Designing a minibinder against an addiction module toxin

The surface this binder covers is a patch of strands, flanking helices and loops on an addiction module toxin from the Patescibacteria group. It offers exposed hydrophobic side chains along with charged and polar ones.

Target sequence: MYSIIRTKAFERSYKRLKQSGMKEQVIDSLKNVIDTLASGKTLASNHRDHKLTGYFSEYRECHVRPNLLLVYQIDHGNLILILVDIGSHPYLFG

The starting minibinder, 84 residues long: QDLNFTSGFNPLDFLNEQRGKKDKYEARAIWRDKKSNTYIVLFEDKKGREVEVKIKPSVLKKLLNEDKKAAKEILKEARKKFKQ

Structure prediction before any mutation:
Amino acid sequence: MYSIIRTKAFERSYKRLKQSGMKEQVIDSLKNVIDTLASGKTLASNHRDHKLTGYFSEYRECHVRPNLLLVYQIDHGNLILILVDIGSHPYLFG
Amino acid sequence: QDLNFTSGFNPLDFLNEQRGKKDKYEARAIWRDKKSNTYIVLFEDKKGREVEVKIKPSVLKKLLNEDKKAAKEILKEARKKFKQ
């Protein structure tokens, strides 16, 4: 089981999404994605999990929903999952 | 309602709790540098100045176990860098 670490950016972005009315179904999808990653398991293909390029090349992203992305890092050797940020593509990369 | 990823232990919060009154900065982020096999903790002061402290994975694991000595050593390094 991986240790989960949240950045302050992730915490702020998640709080903002919750305050804007994030539905329970979306929260459950996010929990399932994070639990899957924290178990060391591969995400299903519909989450389109992949490495970012360029400046963000040490990061991965996956789709919790088509327009909601989770940005993360994972260290399988040390069993550490870092939740870097969350949001829509324009919010994160815009 | 209580999700592990929103309410559980956070080593960044633990670092901030171990600050002394002279430590006018906050741990805000951490990321892994695969090339050097280190983790980088980002601290920011009230003026927006940022410093980075590199720690080994073993030190991060000590933070995850709430090791106050490891936290204070990281904070000491951050304090030193802010004085440069």

At the start, the binder's Phe5 lies against the target's helices, while its Tyr39, Leu60 and Leu64 cover isoleucines on the target's strands. All structures and outcomes here come from computer prediction, with nothing measured. Each candidate makes one or more swaps in the incumbent, the best binder so far.

What happens with D13L in the first helix, A27M in the first strand and Y39W in the second strand?

Result: The candidate scores far below the incumbent and has no reliable predicted placement. The swaps remove Asp13's salt bridge to target Lys8, enlarge an alanine that grazed that lysine, and replace a tyrosine that hydrogen-bonded to target Asp75 and rested on Ile80 and Ile82. Lost polar contacts or added bulk could be responsible.

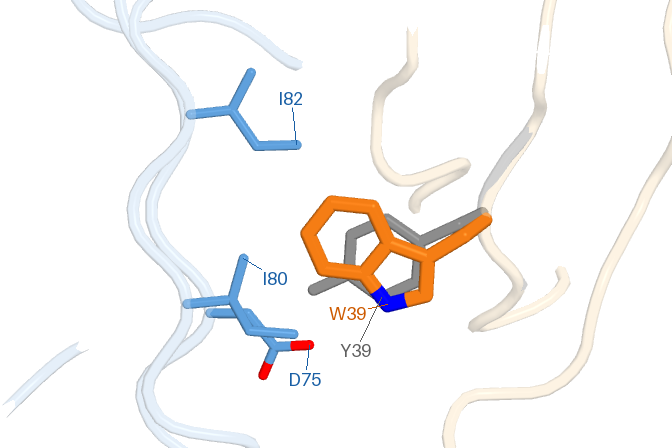
Y39W beside target Asp75, Ile80 and Ile82, with the old side chain gray, the new one orange and target residues blue. These views use one predicted model apiece and draw its polar contacts as dashes; the text goes by what most predictions agree on, which may be fewer bonds.

How does L60F, in the second helix, fare?

Result: The modelled interaction gets much weaker. Phenylalanine meets target Ile5 and Ile80 as leucine did, but the binder shifts. Its Phe5 loses contact with target Phe10 and Tyr14, where its Leu3 moves in, and also loses a backbone hydrogen bond to target Arg6. The ring seems too bulky for the original fit.

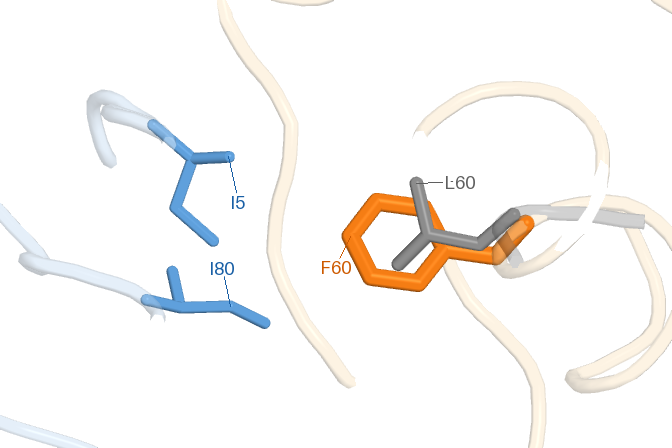
L60F with target Ile5 and Ile80, the old binder laid onto the new pose.

What does I30E do in the first strand?

Result: It scores far below the incumbent, and the prediction settles on no dependable arrangement. The isoleucine lay just within reach of target Ile5, Thr7 and Ile82. A charge is probably costly in this largely nonpolar spot.

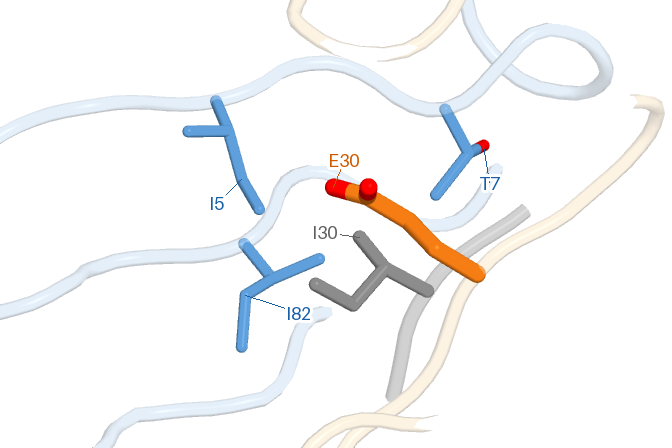
I30E near target Ile5, Thr7 and Ile82.

What if F5H, in the opening loop, joins R28I and I30V in the first strand?

Result: The modelled interaction is about unchanged. Histidine gives up the backbone bond to target Arg6 and most of phenylalanine's hydrophobic contacts, but touches target Ile4 and Ile34 and hydrogen-bonds to Asp35. Binder Ile28 keeps arginine's backbone bond to target Lys8, and Val30 stays in light contact. Gains may offset losses, and the incumbent stays.

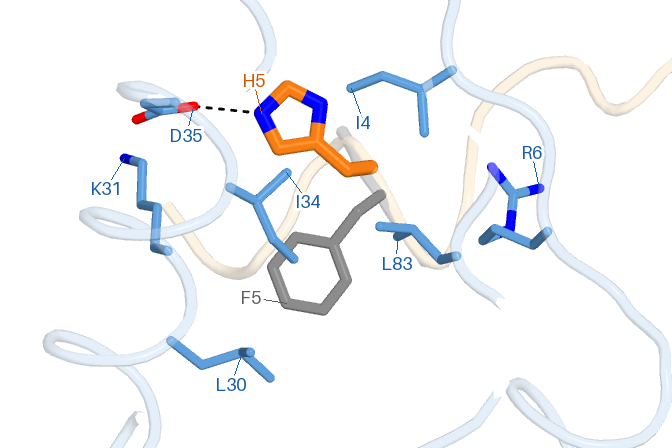
F5H among target residues including Ile4, Arg6, Ile34 and Asp35.

How about W31M, in the first strand?

Result: This candidate scores above the incumbent and replaces it. Methionine, like tryptophan, only grazes target Tyr59, Gln73 and Ile82. Its neighbors gain contacts, however: binder Ala29, Ile30 and Arg32 now rest against target Thr7, Ile5 and Gln73, respectively. A slimmer, flexible side chain may let the strand settle closer.

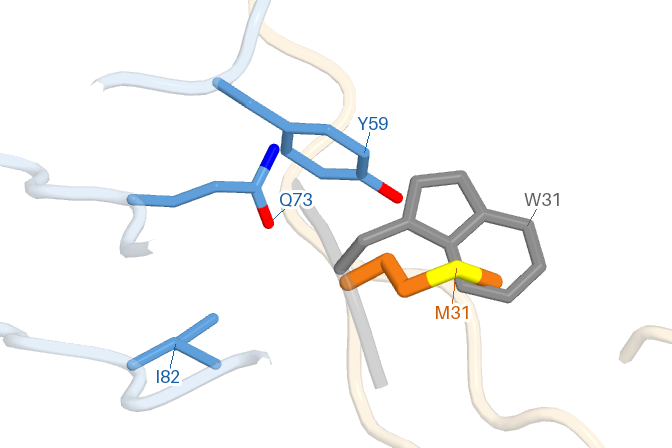
W31M beside target Tyr59, Gln73 and Ile82.

With Met31 in place, what comes of G8E in the opening loop, L12W in the first helix and R28N in the first strand?

Result: The modelled interaction becomes far weaker. Binder positions 8 and 28 keep their backbone bonds. Trp12 retains leucine's contacts with target Thr7 and Lys8, reaches Glu11 and bonds to the backbone of Arg6. Yet binder Asp13 loses its salt bridge, and Phe5 and Ile30 lose some packing. The large ring may disturb its neighbors, though no swap is isolated.

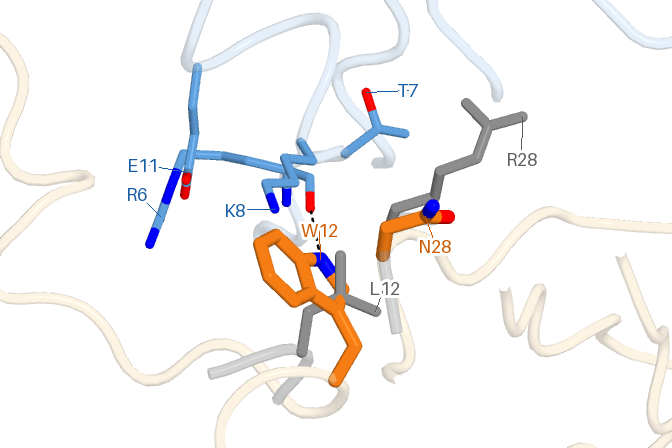
L12W and R28N with target Arg6, Thr7, Lys8 and Glu11.

Where does L60Q, in the second helix, land?

Result: Far below the incumbent, with no trustworthy placement on the target. Leucine covered target Ile5 and Ile80, which polar glutamine presumably suits poorly. Taken with L60F, this suggests that both shape and hydrophobicity matter here.

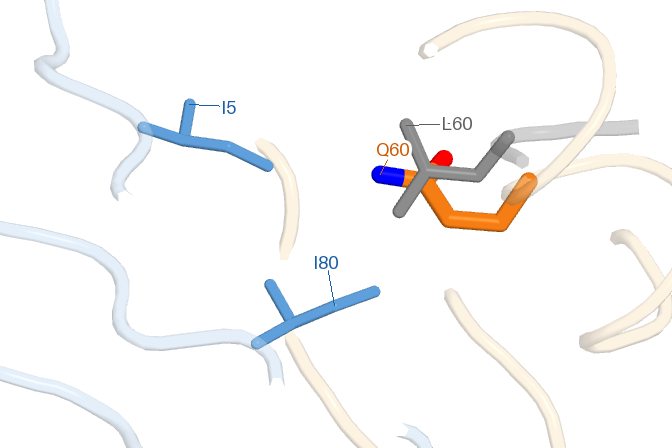
L60Q beside target Ile5 and Ile80.

What is the effect of A29S in the first strand?

Result: It scores level with the incumbent and is set aside. Serine touches target Thr7 as alanine did, and its hydroxyl gains no bond. Binder Ile30 and Arg32 lose their packing against target Ile5 and Gln73, at no evident cost.

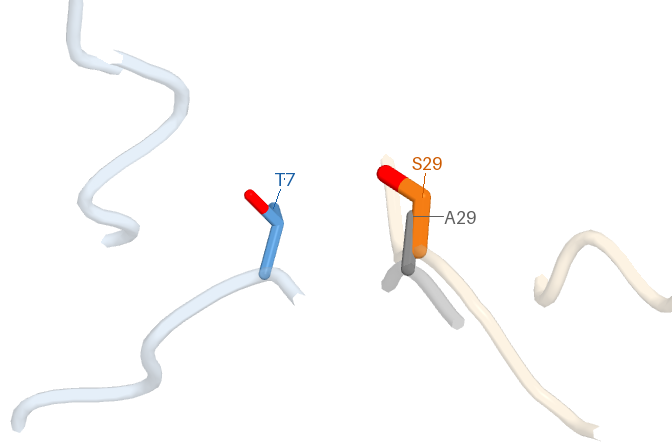
A29S next to target Thr7.

And A29S together with Q18L in the first helix and K61Q in the second?

Result: The modelled interaction holds steady, so none is kept. Binder position 18 has no lasting target contact either way, and Ser29 still meets target Thr7. Gln61 retains lysine's hydrogen bond to the backbone of target Asn78 but loses the packing there, which appears dispensable.

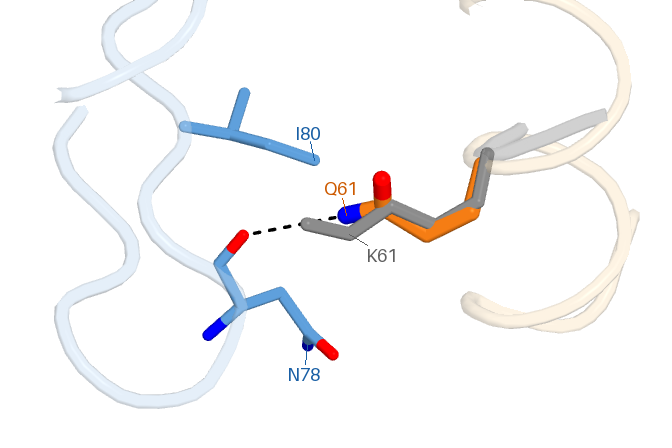
K61Q with target Asn78 and Ile80.

What does the charge reversal R28E do in the first strand?

Result: It scores about even with the incumbent, which stays. Glutamate keeps the backbone bond to target Lys8, adds packing against it and forms a salt bridge with target Arg12. The charges match, but an exposed ion pair competes with water, which may explain the lack of gain.

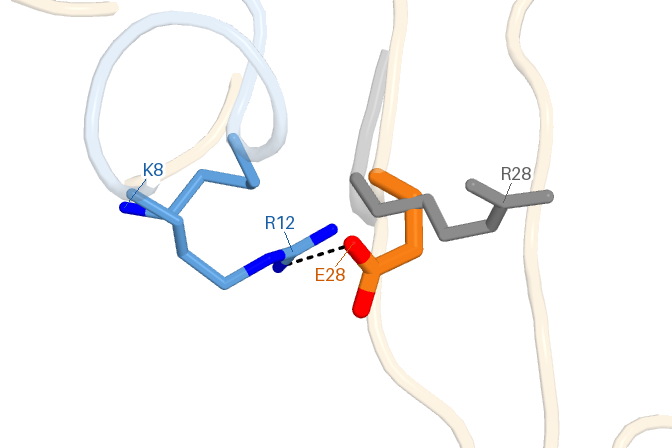
R28E beside target Lys8 and Arg12.

How does K34F, in the loop after the first strand, compare?

Result: There is no appreciable change, and the swap is dropped. Lysine only brushed target Glu58, whereas phenylalanine lies against it and adds a backbone hydrogen bond. Binder Arg32 loses its packing with target Gln73, perhaps cancelling any benefit.

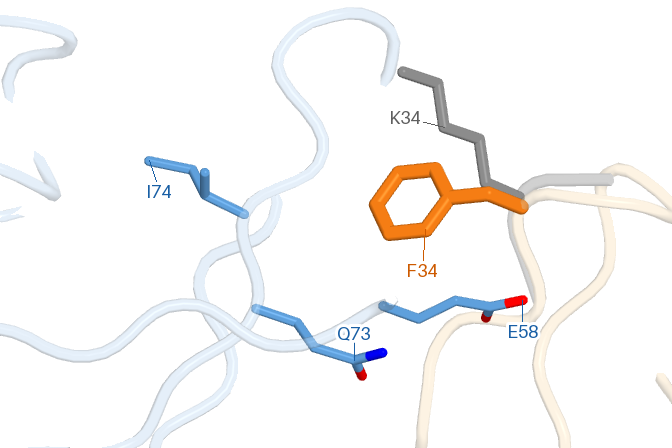
K34F near target Glu58, Gln73 and Ile74.

What follows from R28E and M31R in the first strand, plus N65K in the second helix?

Result: The modelled interaction gets stronger, and all three swaps enter the new incumbent. Binder Glu28 again pairs with target Arg12, Arg31 skims the same residues as methionine, and position 65 makes no steady contact before or after. Some contacts elsewhere are lost, so the interface does not explain the gain. Since R28E alone was neutral, the other swaps or the combination probably matter.

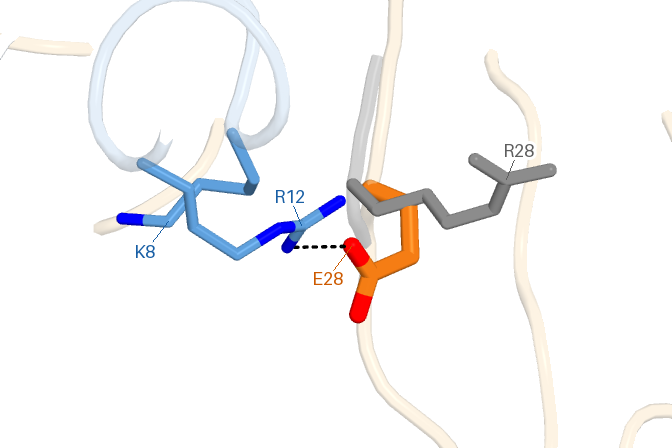
R28E with target Lys8 and Arg12.

From this incumbent, what about R19K in a loop, R31W in the first strand and E77R in the third helix?

Result: The candidate scores below the incumbent. Binder positions 19 and 77 have no lasting target contact, while Trp31 leans on target Tyr59, which arginine only grazed. The decline fits the earlier benefit of removing tryptophan, although the other swaps could contribute.

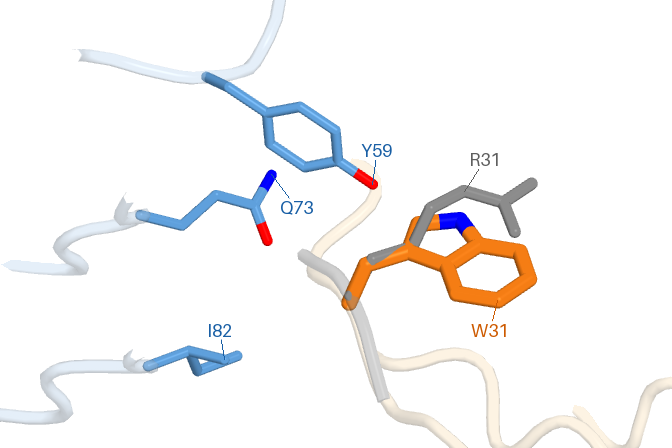
R31W beside target Tyr59, Gln73 and Ile82.

How do G8S in the opening loop, E28R in the first strand and K83N in the third helix play out?

Result: They leave the modelled interaction much as it was and are not adopted. Binder Ser8 adds a hydrogen bond to target Arg6, while Arg28 trades the salt bridge with target Arg12 for a nearby like charge. Binder Leu12 loses touch with target Thr7, and position 83 stays out of contact. Again the bridge looks optional.

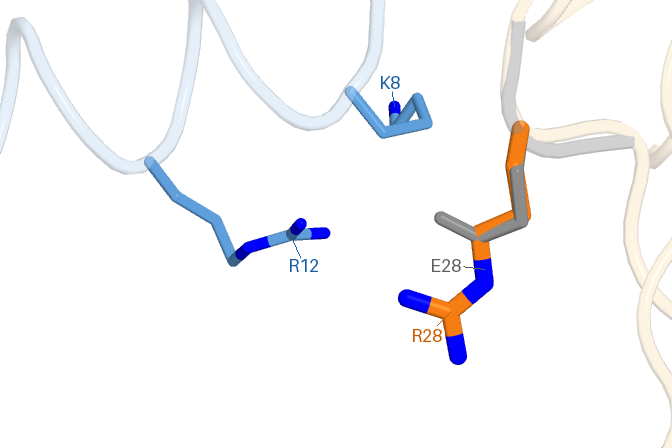
E28R near target Lys8 and Arg12.

What does F9N change in the opening loop?

Result: The candidate roughly ties, and the incumbent remains. Phenylalanine grazed target Ile4 and Arg6, and asparagine grazes only Ile4. Binder Gly8 and Asn10 lose hydrogen bonds to target Arg6 and Glu11, respectively, while Asn10 gains packing against that arginine. The ring seems to contribute little.

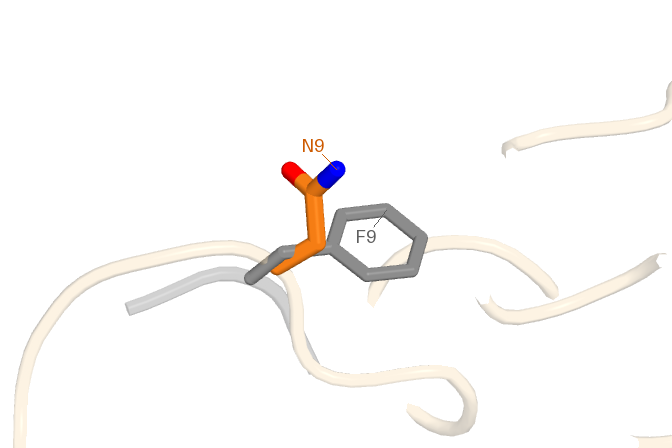
F9N, with no target residue close enough to draw.

What happens when E28D shortens a side chain in the first strand?

Result: It scores on a par with the incumbent and is not kept. Aspartate loses the salt bridge to target Arg12 and the packing against Lys8, but preserves the backbone bond. That bond, shared by every variant here, may be the position's main contribution.

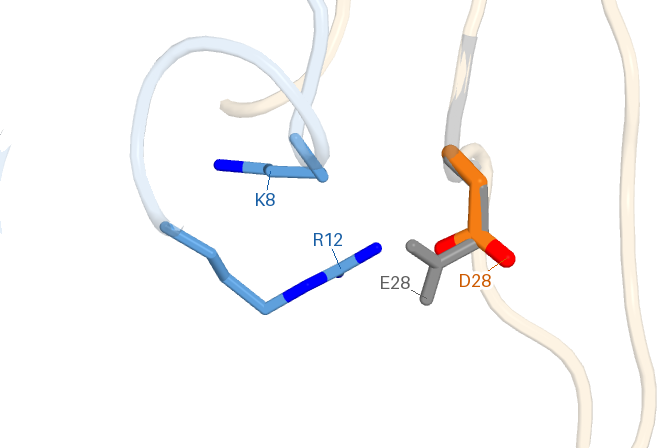
E28D beside target Lys8 and Arg12.

The best design overall carries R28E, W31R (by way of methionine) and N65K. It scores far above the start, and its interface is predicted with confidence.

Final sequence: QDLNFTSGFNPLDFLNEQRGKKDKYEAEAIRRDKKSNTYIVLFEDKKGREVEVKIKPSVLKKLLKEDKKAAKEILKEARKKFKQ

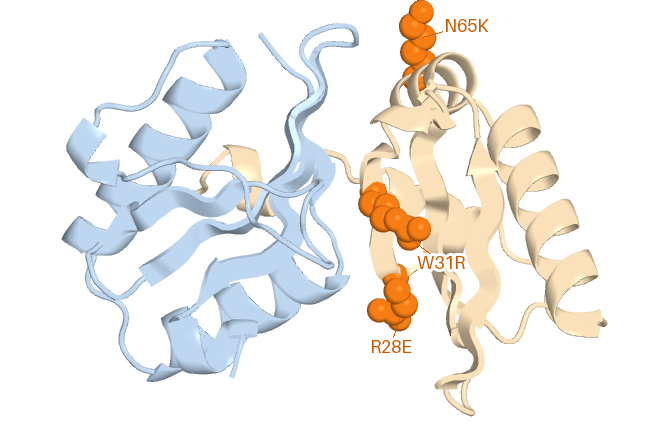
The final complex, with the target pale blue, the binder pale orange and side chains that differ from the start as orange spheres.

The predictions favor a binder that covers the target's Ile5, Ile80 and Ile82 with well-fitted hydrophobic groups, here from Pro11, Ile30, Tyr39, Leu60 and Leu64. The clearest preferences are for leucine over phenylalanine or glutamine at binder position 60, and for a nonpolar residue over glutamate at 30. Binder Phe5 covers the target's helices, though histidine is tolerated in one combination.

Around this core, the favored designs keep binder Asp13 paired with target Lys8, and binder Arg32 and Tyr39 with target Asp75, although none of these was tested alone. Binder position 28 bonds through its backbone and accepts either charge, while position 31 does better with flexible methionine or arginine than with tryptophan. Above all, the predictions argue against putting polarity into the hydrophobic patch or crowding it with larger rings.